A binder for this site on the Acinetobacter antirepressor protein C-terminal domain-containing protein faced a mixed surface. Backbone groups and serines offered hydrogen bonds, lysines brought positive charge, and strands exposed aliphatic side chains among histidines. All structures and binding outcomes here were computed predictions, with nothing measured experimentally.

Target sequence: MSNLITEHINPLSNQEKSSPDFSLSMSAKLLKLSPKVFIELLYRNKFIFKRSKQTAWESYQNIVDREILCHRVINIKHSTGIVVPHLQVRVTLKGLTYFKNRFCS

Starting minibinder, 85 residues: EEELLKKYPVTEKEIEYFMDAFGDFDDEEELKYMIKYALAKDPKFRRKRNEYVKNDDTSFLRFMVKYLKKNKRRLRRLYRRYKRQ

In silico complex, binder last:
């Protein structure tokens, strides 16, 4: 039930609003790849990059345009109680299918 | 030691974010332990975390990544011993 309440609140964005997306590490788990291997594959194949001196991954624009990856500002409540927004690259549902076909078959 | 580690909790959302940012870990519980241990044992790490929550999350995240990579072998060994208890 925590997973899906489509008709009342749009807990899973259906055809109306948005489809689900996933963090890089969750995407790796869903593809049954190690997070380290998956992220390396994405980096080596020019799907993601980091700006100099930054730790946050970003997607190349052509990959965003293909709707394989996207970005979301995630509000993370740290254990200190402070909420900090982070830009986070996400894998779309389309992206999961694409990567499954490309790296897992 | 377990009471000391409880003093410095790390949330599941923090761990997921750090897993993505690192790209070098496969075990979320291991990373969680390493961060809690560093917070508990290293005053410099704690000071950097405090600066992060006040000023600039990028500087602490970068510091954390460097710190954990530098100490990865030792912290991994400590985690394995901790897990067995």
């Amino acid at each position: 039930m925590s997973n899906l309440i489509t008709e009342h609140i749009n807990p899973l964005s259906n055809q109306e609003k948005s489809s689900p997306d996933f963090s890089l590490s969750m995407s790796a788990k869903l593809l049954k790849l190690s997070p380290k291997v998956f992220i390396e594959l994405l980096y080596r194949n020019k799907f993601i990059f980091k700006r100099s001196k930054q730790t946050a991954w970003e997607s190349y624009q052509n990959i965003v345009d293909r709707e394989i990856l996207c970005h979301r500002v995630i509000n993370i409540k740290h254990s200190t109680g402070i909420v900090v927004p982070h830009l986070q690259v996400r894998v779309t549902l389309k992206g999961l299918t694409y990567f499954k076909n490309r790296f897992c078959s | 030691e377990e009471e000391l580690l409880k003093k410095y909790p790390v949330t599941e959302k923090e761990i997921e974010y750090f897993m993505d940012a690192f790209g070098d870990f496969d075990d979320e519980e291991e990373l969680k332990y390493m961060i809690k241990y560093a917070l508990a044992k290293d005053p410099k790490f704690r000071r950097k975390r405090n600066e992060y929550v006040k000023n600039d999350d990028t500087s602490f995240l970068r510091f954390m990544v460097k710190y954990l990579k530098k100490n990865k072998r030792r912290l991994r060994r400590l985690y394995r011993r901790y897990k067995r208890q």

Each round altered the incumbent, the best design so far, and was compared with it. Residues belong to the binder unless marked as the target's.

## Round 1: A21L and T58K

In helix 2, A21 hydrogen-bonded to target K50 through its backbone, while T58 in helix 5 only grazed target Q54. With A21L and T58K, computed binding went up sharply, and this variant became the incumbent. L21 kept the bond and packed against target T55 and A56. K58 bonded to the backbone of target P85 and lay against target H86. Both longer side chains probably reached unused surface, though their contributions could not be separated.

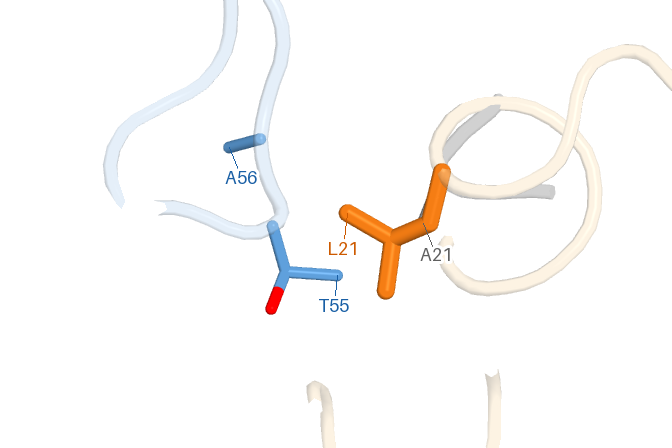
A21L beside target T55 and A56, with the old side chain gray, the new one orange and target residues blue. Each close-up shows one of several predicted models, with close polar atoms joined by dashes; some don't hold up in repeat predictions, and the text doesn't count them.

## Round 2: D20I, G23M and D26H

D20 in helix 2 hydrogen-bonded to the backbone of target L24 and S25 and the side chains of target S25 and Q88. In the following loop, G23 skimmed target K36 and I39, while D26 rested on target S34 and P35 and bonded to the target K36 backbone. Together, D20I, G23M and D26H scored far below the incumbent. The binder could not be placed reliably, plausibly because both aspartates' polar anchors were gone.

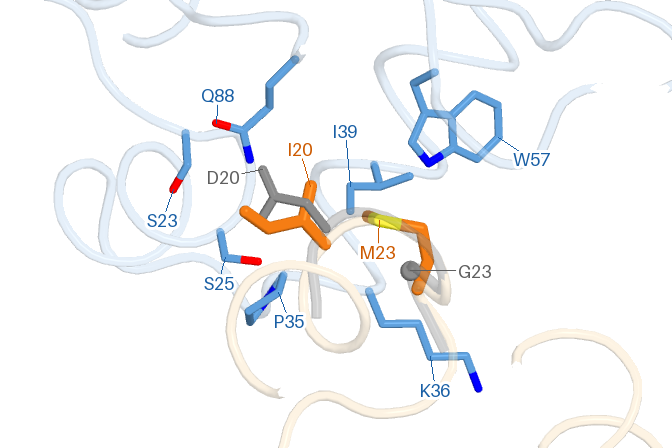
D20I and G23M overlaid on the earlier pose, near target S25, K36, I39 and Q88.

## Round 3: D26A and L61V

D26A trimmed the loop aspartate contacting target S34, P35 and K36, and L61V shortened a helix 5 leucine lying on target T55. The pair was predicted to destabilize the complex. In a shifted pose, A26 hardly reached target K36, V61 met target Q54, and D20 lost target L24. Removing the loop's hydrogen bond may have let the binder slide, although L61V could also have contributed.

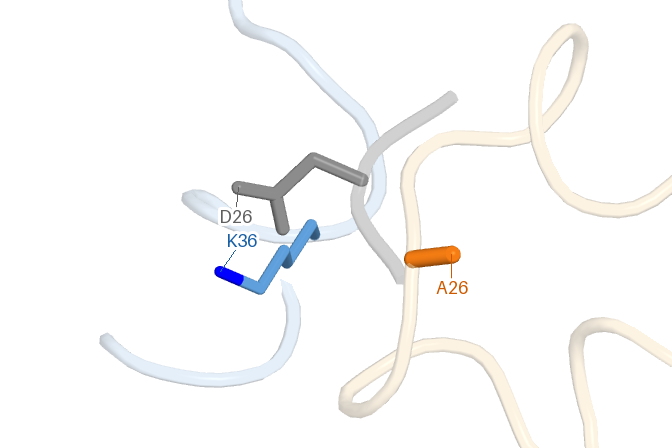
D26A near target K36, with the old binder overlaid on the new pose.

## Round 4: D56G

D56G removed a loop side chain that leaned on target V84. The variant scored above the incumbent and succeeded it. G56 itself made little contact, but Y52 gained a hydrogen bond to target H78, K58 reached target V84 and R62 met target Q54, while some packing on target T55 and H78 lapsed. Glycine's flexibility may have helped the flanking helices settle.

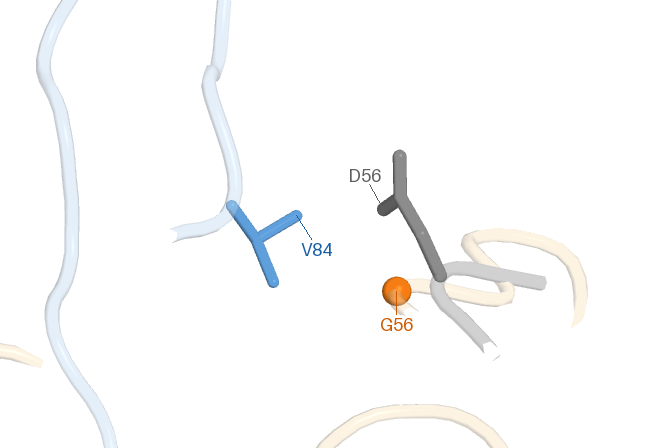
D56G beside target V84.

## Round 5: E16D

E16 in helix 2 had no consistent partner on the target. Shortening it with E16D left computed binding essentially unchanged, so the incumbent stayed. D16 formed a hydrogen bond to target S23, which perhaps only repaid the cost of displacing water.

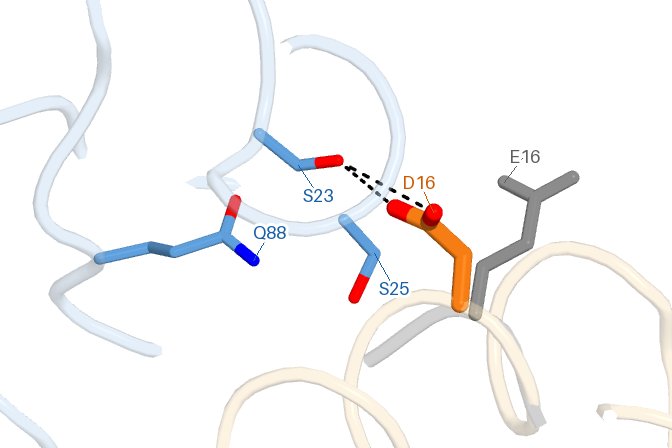
E16D near target S23, S25 and Q88.

## Round 6: D20M, D26Y and V53L

D20M and D26Y replaced the aspartates bonded around target S25 and S34, respectively. V53L enlarged a helix 4 valine touching target H78 and T80. Computed binding went down steeply, and no dependable arrangement of the complex emerged. As in round 2, losing both carboxylates was a likely cause.

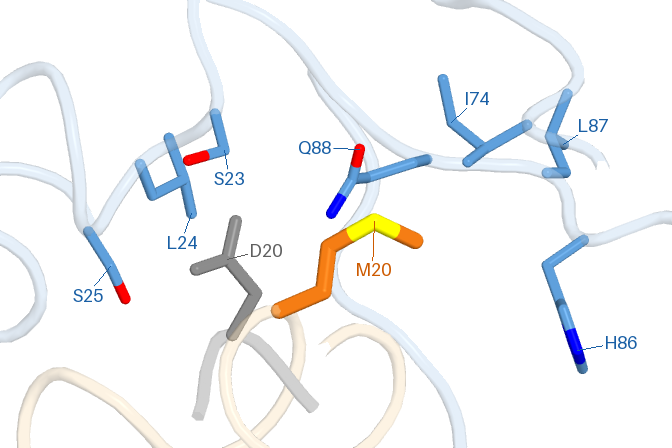
D20M overlaid on the earlier pose, near target L24, S25 and Q88.

## Round 7: M19A, V53I and L61Y

M19 in helix 2 brushed target S25, and L61 brushed target H86. V53 sat against target H78 and T80, bonding to the latter through its backbone. The combination of M19A, V53I and L61Y was far inferior by the score. A19 remained marginal and Y61 gained packing and a hydrogen bond with target H86, but I53 lost target T80. That loss may have mattered, though the contacts did not clearly explain so large a drop.

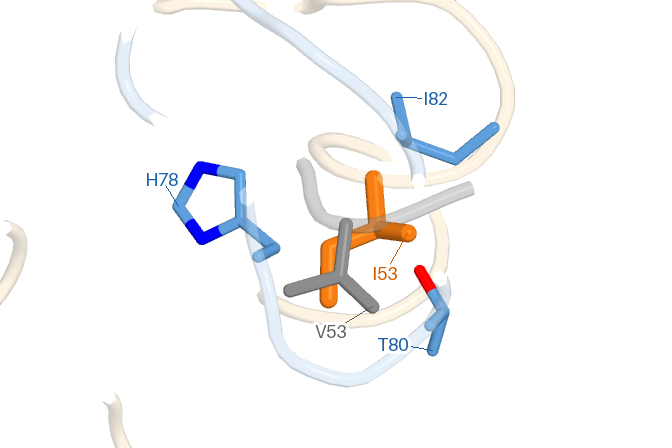
V53I among target H78, T80 and I82.

## Round 8: D20E and L21I

D20E lengthened the aspartate bonded to target L24, S25 and Q88, and L21I moved the branch point of the leucine resting on target A56. This was predicted to be severely damaging. E20 lost both bonds to target S25, and I21 contacted target T55 instead of A56. Either change in shape could have spoiled the fit.

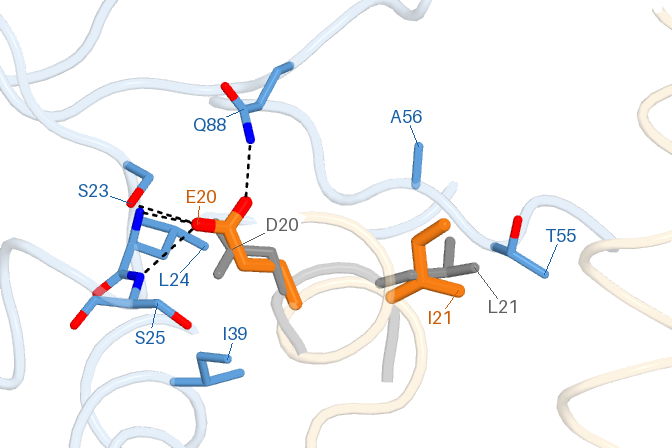
D20E and L21I near target L24, S25, T55, A56 and Q88.

## Round 9: D20E

Here D20E alone altered the residue bridging target L24, S25 and Q88. It scored far below the incumbent. E20 retained the backbone bonds and the bond to target Q88 but missed the side chain of target S25. Charge was apparently insufficient without aspartate's shorter reach, and this replacement could account for round 8 by itself.

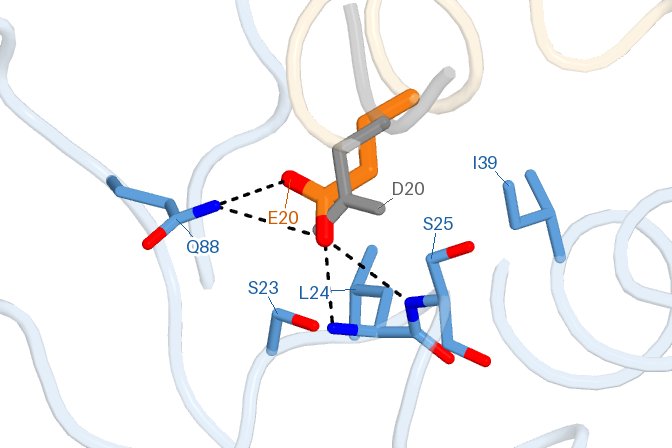
D20E beside target L24, S25 and Q88.

## Round 10: F22I

F22I exchanged a helix 2 aromatic residue that made only glancing contact with target K50 and W57. The replacement was predicted to stabilize the complex and was carried forward. I22 had no persistent target contact, but Y17 bonded to the target L87 backbone, L21 regained target T55, and D24 formed a salt bridge with target K36. Helix 5 let go of target Q54. Any benefit was probably indirect, through the seating of helix 2.

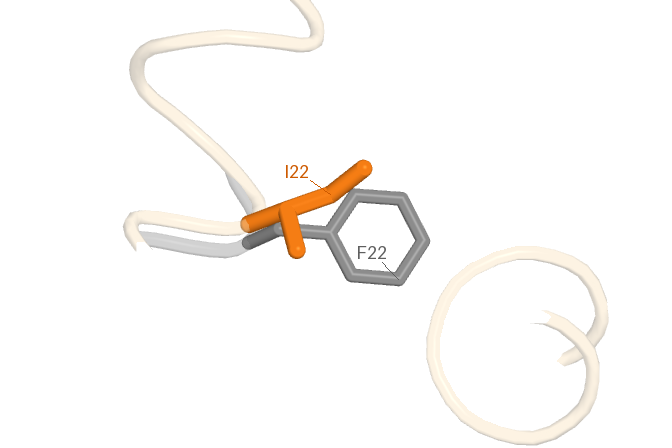
F22I, with no target residue close enough to be drawn.

## Round 11: L21V, E28M and K54R

L21V shortened the leucine covering target T55 and A56, E28M removed a helix 3 salt bridge to target K29, and K54R altered a helix 4 residue at the fringe of target T80 and I82. Computed binding fell a long way. V21 no longer reached target A56, M28 found no steady partner, and R54 stayed peripheral. Lost packing and lost charge pairing were both plausible causes.

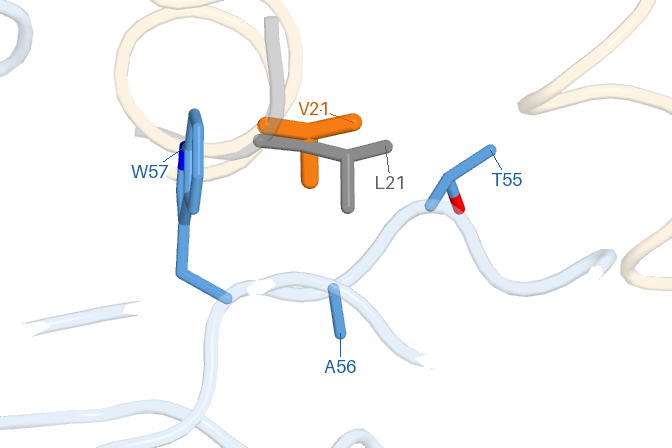
L21V near target T55, A56 and W57.

## Round 12: Y17N

Y17 in helix 2 lay across target I74, I76, H86 and Q88 and bonded to the target L87 backbone. Y17N was predicted to be highly damaging, leaving the binder without a trustworthy placement. A small polar amide presumably could not cover these strands as the aromatic ring had.

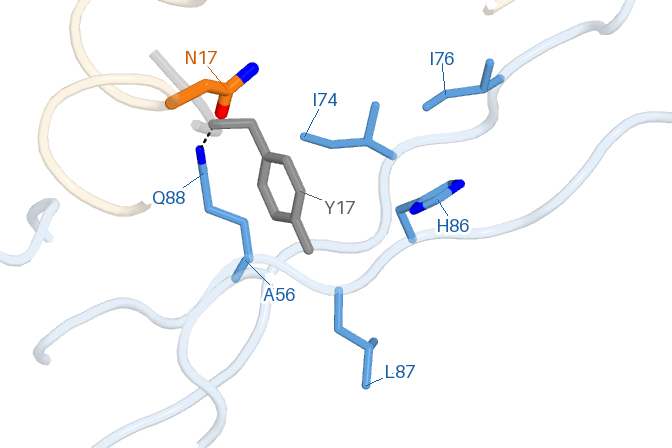
Y17N among target I74, I76, H86, L87 and Q88.

## Round 13: G23W

G23W put an indole on the loop glycine that scarcely touched target K36 and I39. By the score, the variant was far inferior. W23 packed against target K36, I39 and W57, while Y17 lost its bond to target L87. The added packing did not explain the result; the loop may have needed glycine's small size or backbone freedom.

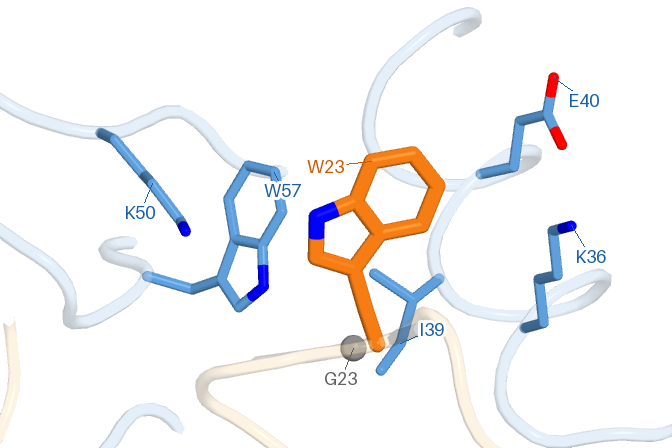
G23W near target K36, I39 and W57.

## Round 14: D20I

D20I, now alone, placed a hydrocarbon where aspartate bonded to target L24, S25 and Q88. It was predicted to destabilize the complex greatly, and the binder's position became uncertain. Isoleucine's side chain cannot accept hydrogen bonds, so it likely left the target's donors unsatisfied.

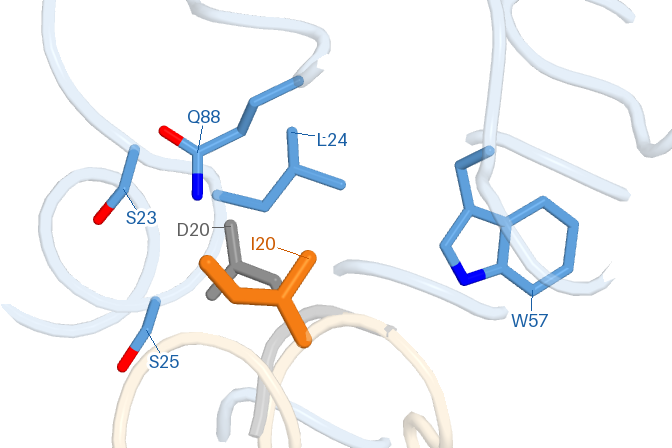
D20I beside target L24, S25, W57 and Q88.

## Round 15: E16D, D24E and K54I

E16D shortened a glutamate that still lacked a steady partner, D24E lengthened the loop residue paired with target K36, and K54I replaced a lysine skirting target T80 and I82. The set was predicted to be advantageous and became the incumbent. D16 bonded to target S23, E24 lost the salt bridge, and I54 stayed marginal. Elsewhere, Y52 reached target V84, and R62 and V65 returned to target Q54. That packing may have helped, but no single replacement could be credited, and E16D had been neutral earlier.

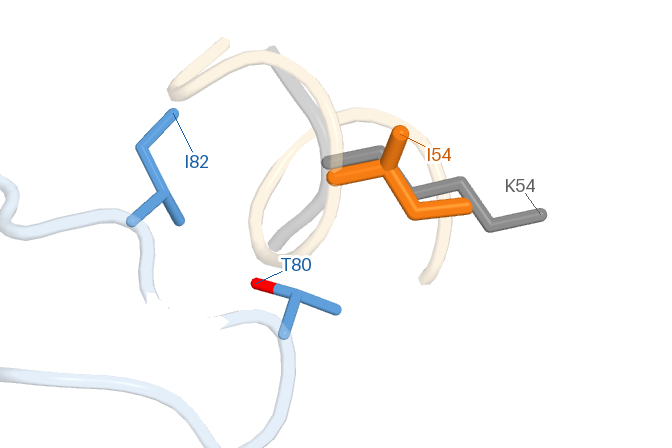
K54I near target T80 and I82.

## Round 16: D26F

D26F replaced the aspartate that nestled against target S34 and P35 and bonded to target S34 and the target K36 backbone. The variant scored far below the incumbent. F26 made no lasting contact, and D20 lost its bonds to the backbone of target L24 and S25. As with D26A, this suggested that the loop aspartate helped hold D20 in place.

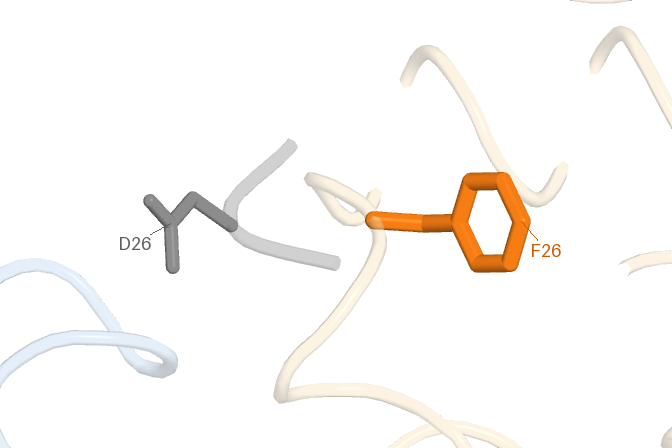
D26F with the old binder overlaid on the new pose, and no target residue close enough to be drawn.

## What the predictions favored

The best design came from round 15 and scored far above the start, carrying E16D, A21L, F22I, D24E, K54I, D56G and T58K. Its interface was predicted with confidence.

Final sequence: EEELLKKYPVTEKEIDYFMDLIGEFDDEEELKYMIKYALAKDPKFRRKRNEYVINGDKSFLRFMVKYLKKNKRRLRRLYRRYKRQ

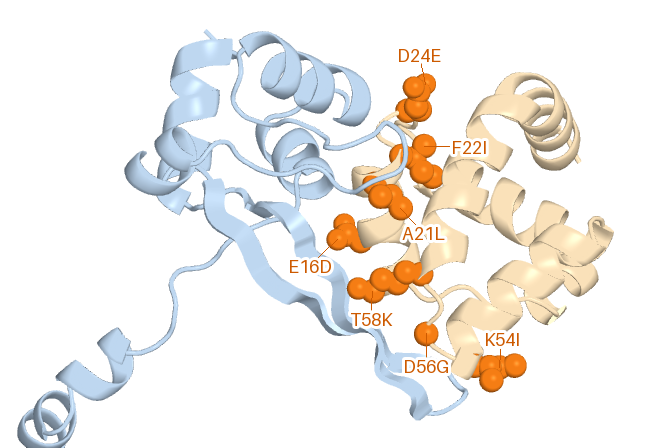
The final complex, with the target pale blue, the binder pale orange and side chains differing from the start as orange spheres.

The predictions favored an interface centered on helix 2, with aspartate at 20 bonding to target L24, S25 and Q88, and tyrosine at 17 covering the target's strands. In the next loop they favored glycine at 23 and aspartate at 26, the latter facing target S34 and K36. Isoleucine at 22 and glycine at 56 seemed to help indirectly. Leucine at 21 over target T55 and A56, glutamate at 28 opposite target K29, valine at 53 beside target H78 and T80, and lysine at 58 reaching target P85 had support only from combined replacements.

The changes to avoid, by these predictions, were lengthening D20 or making it hydrophobic, trading Y17 for a small polar residue, and putting large aromatic side chains at 23 or 26.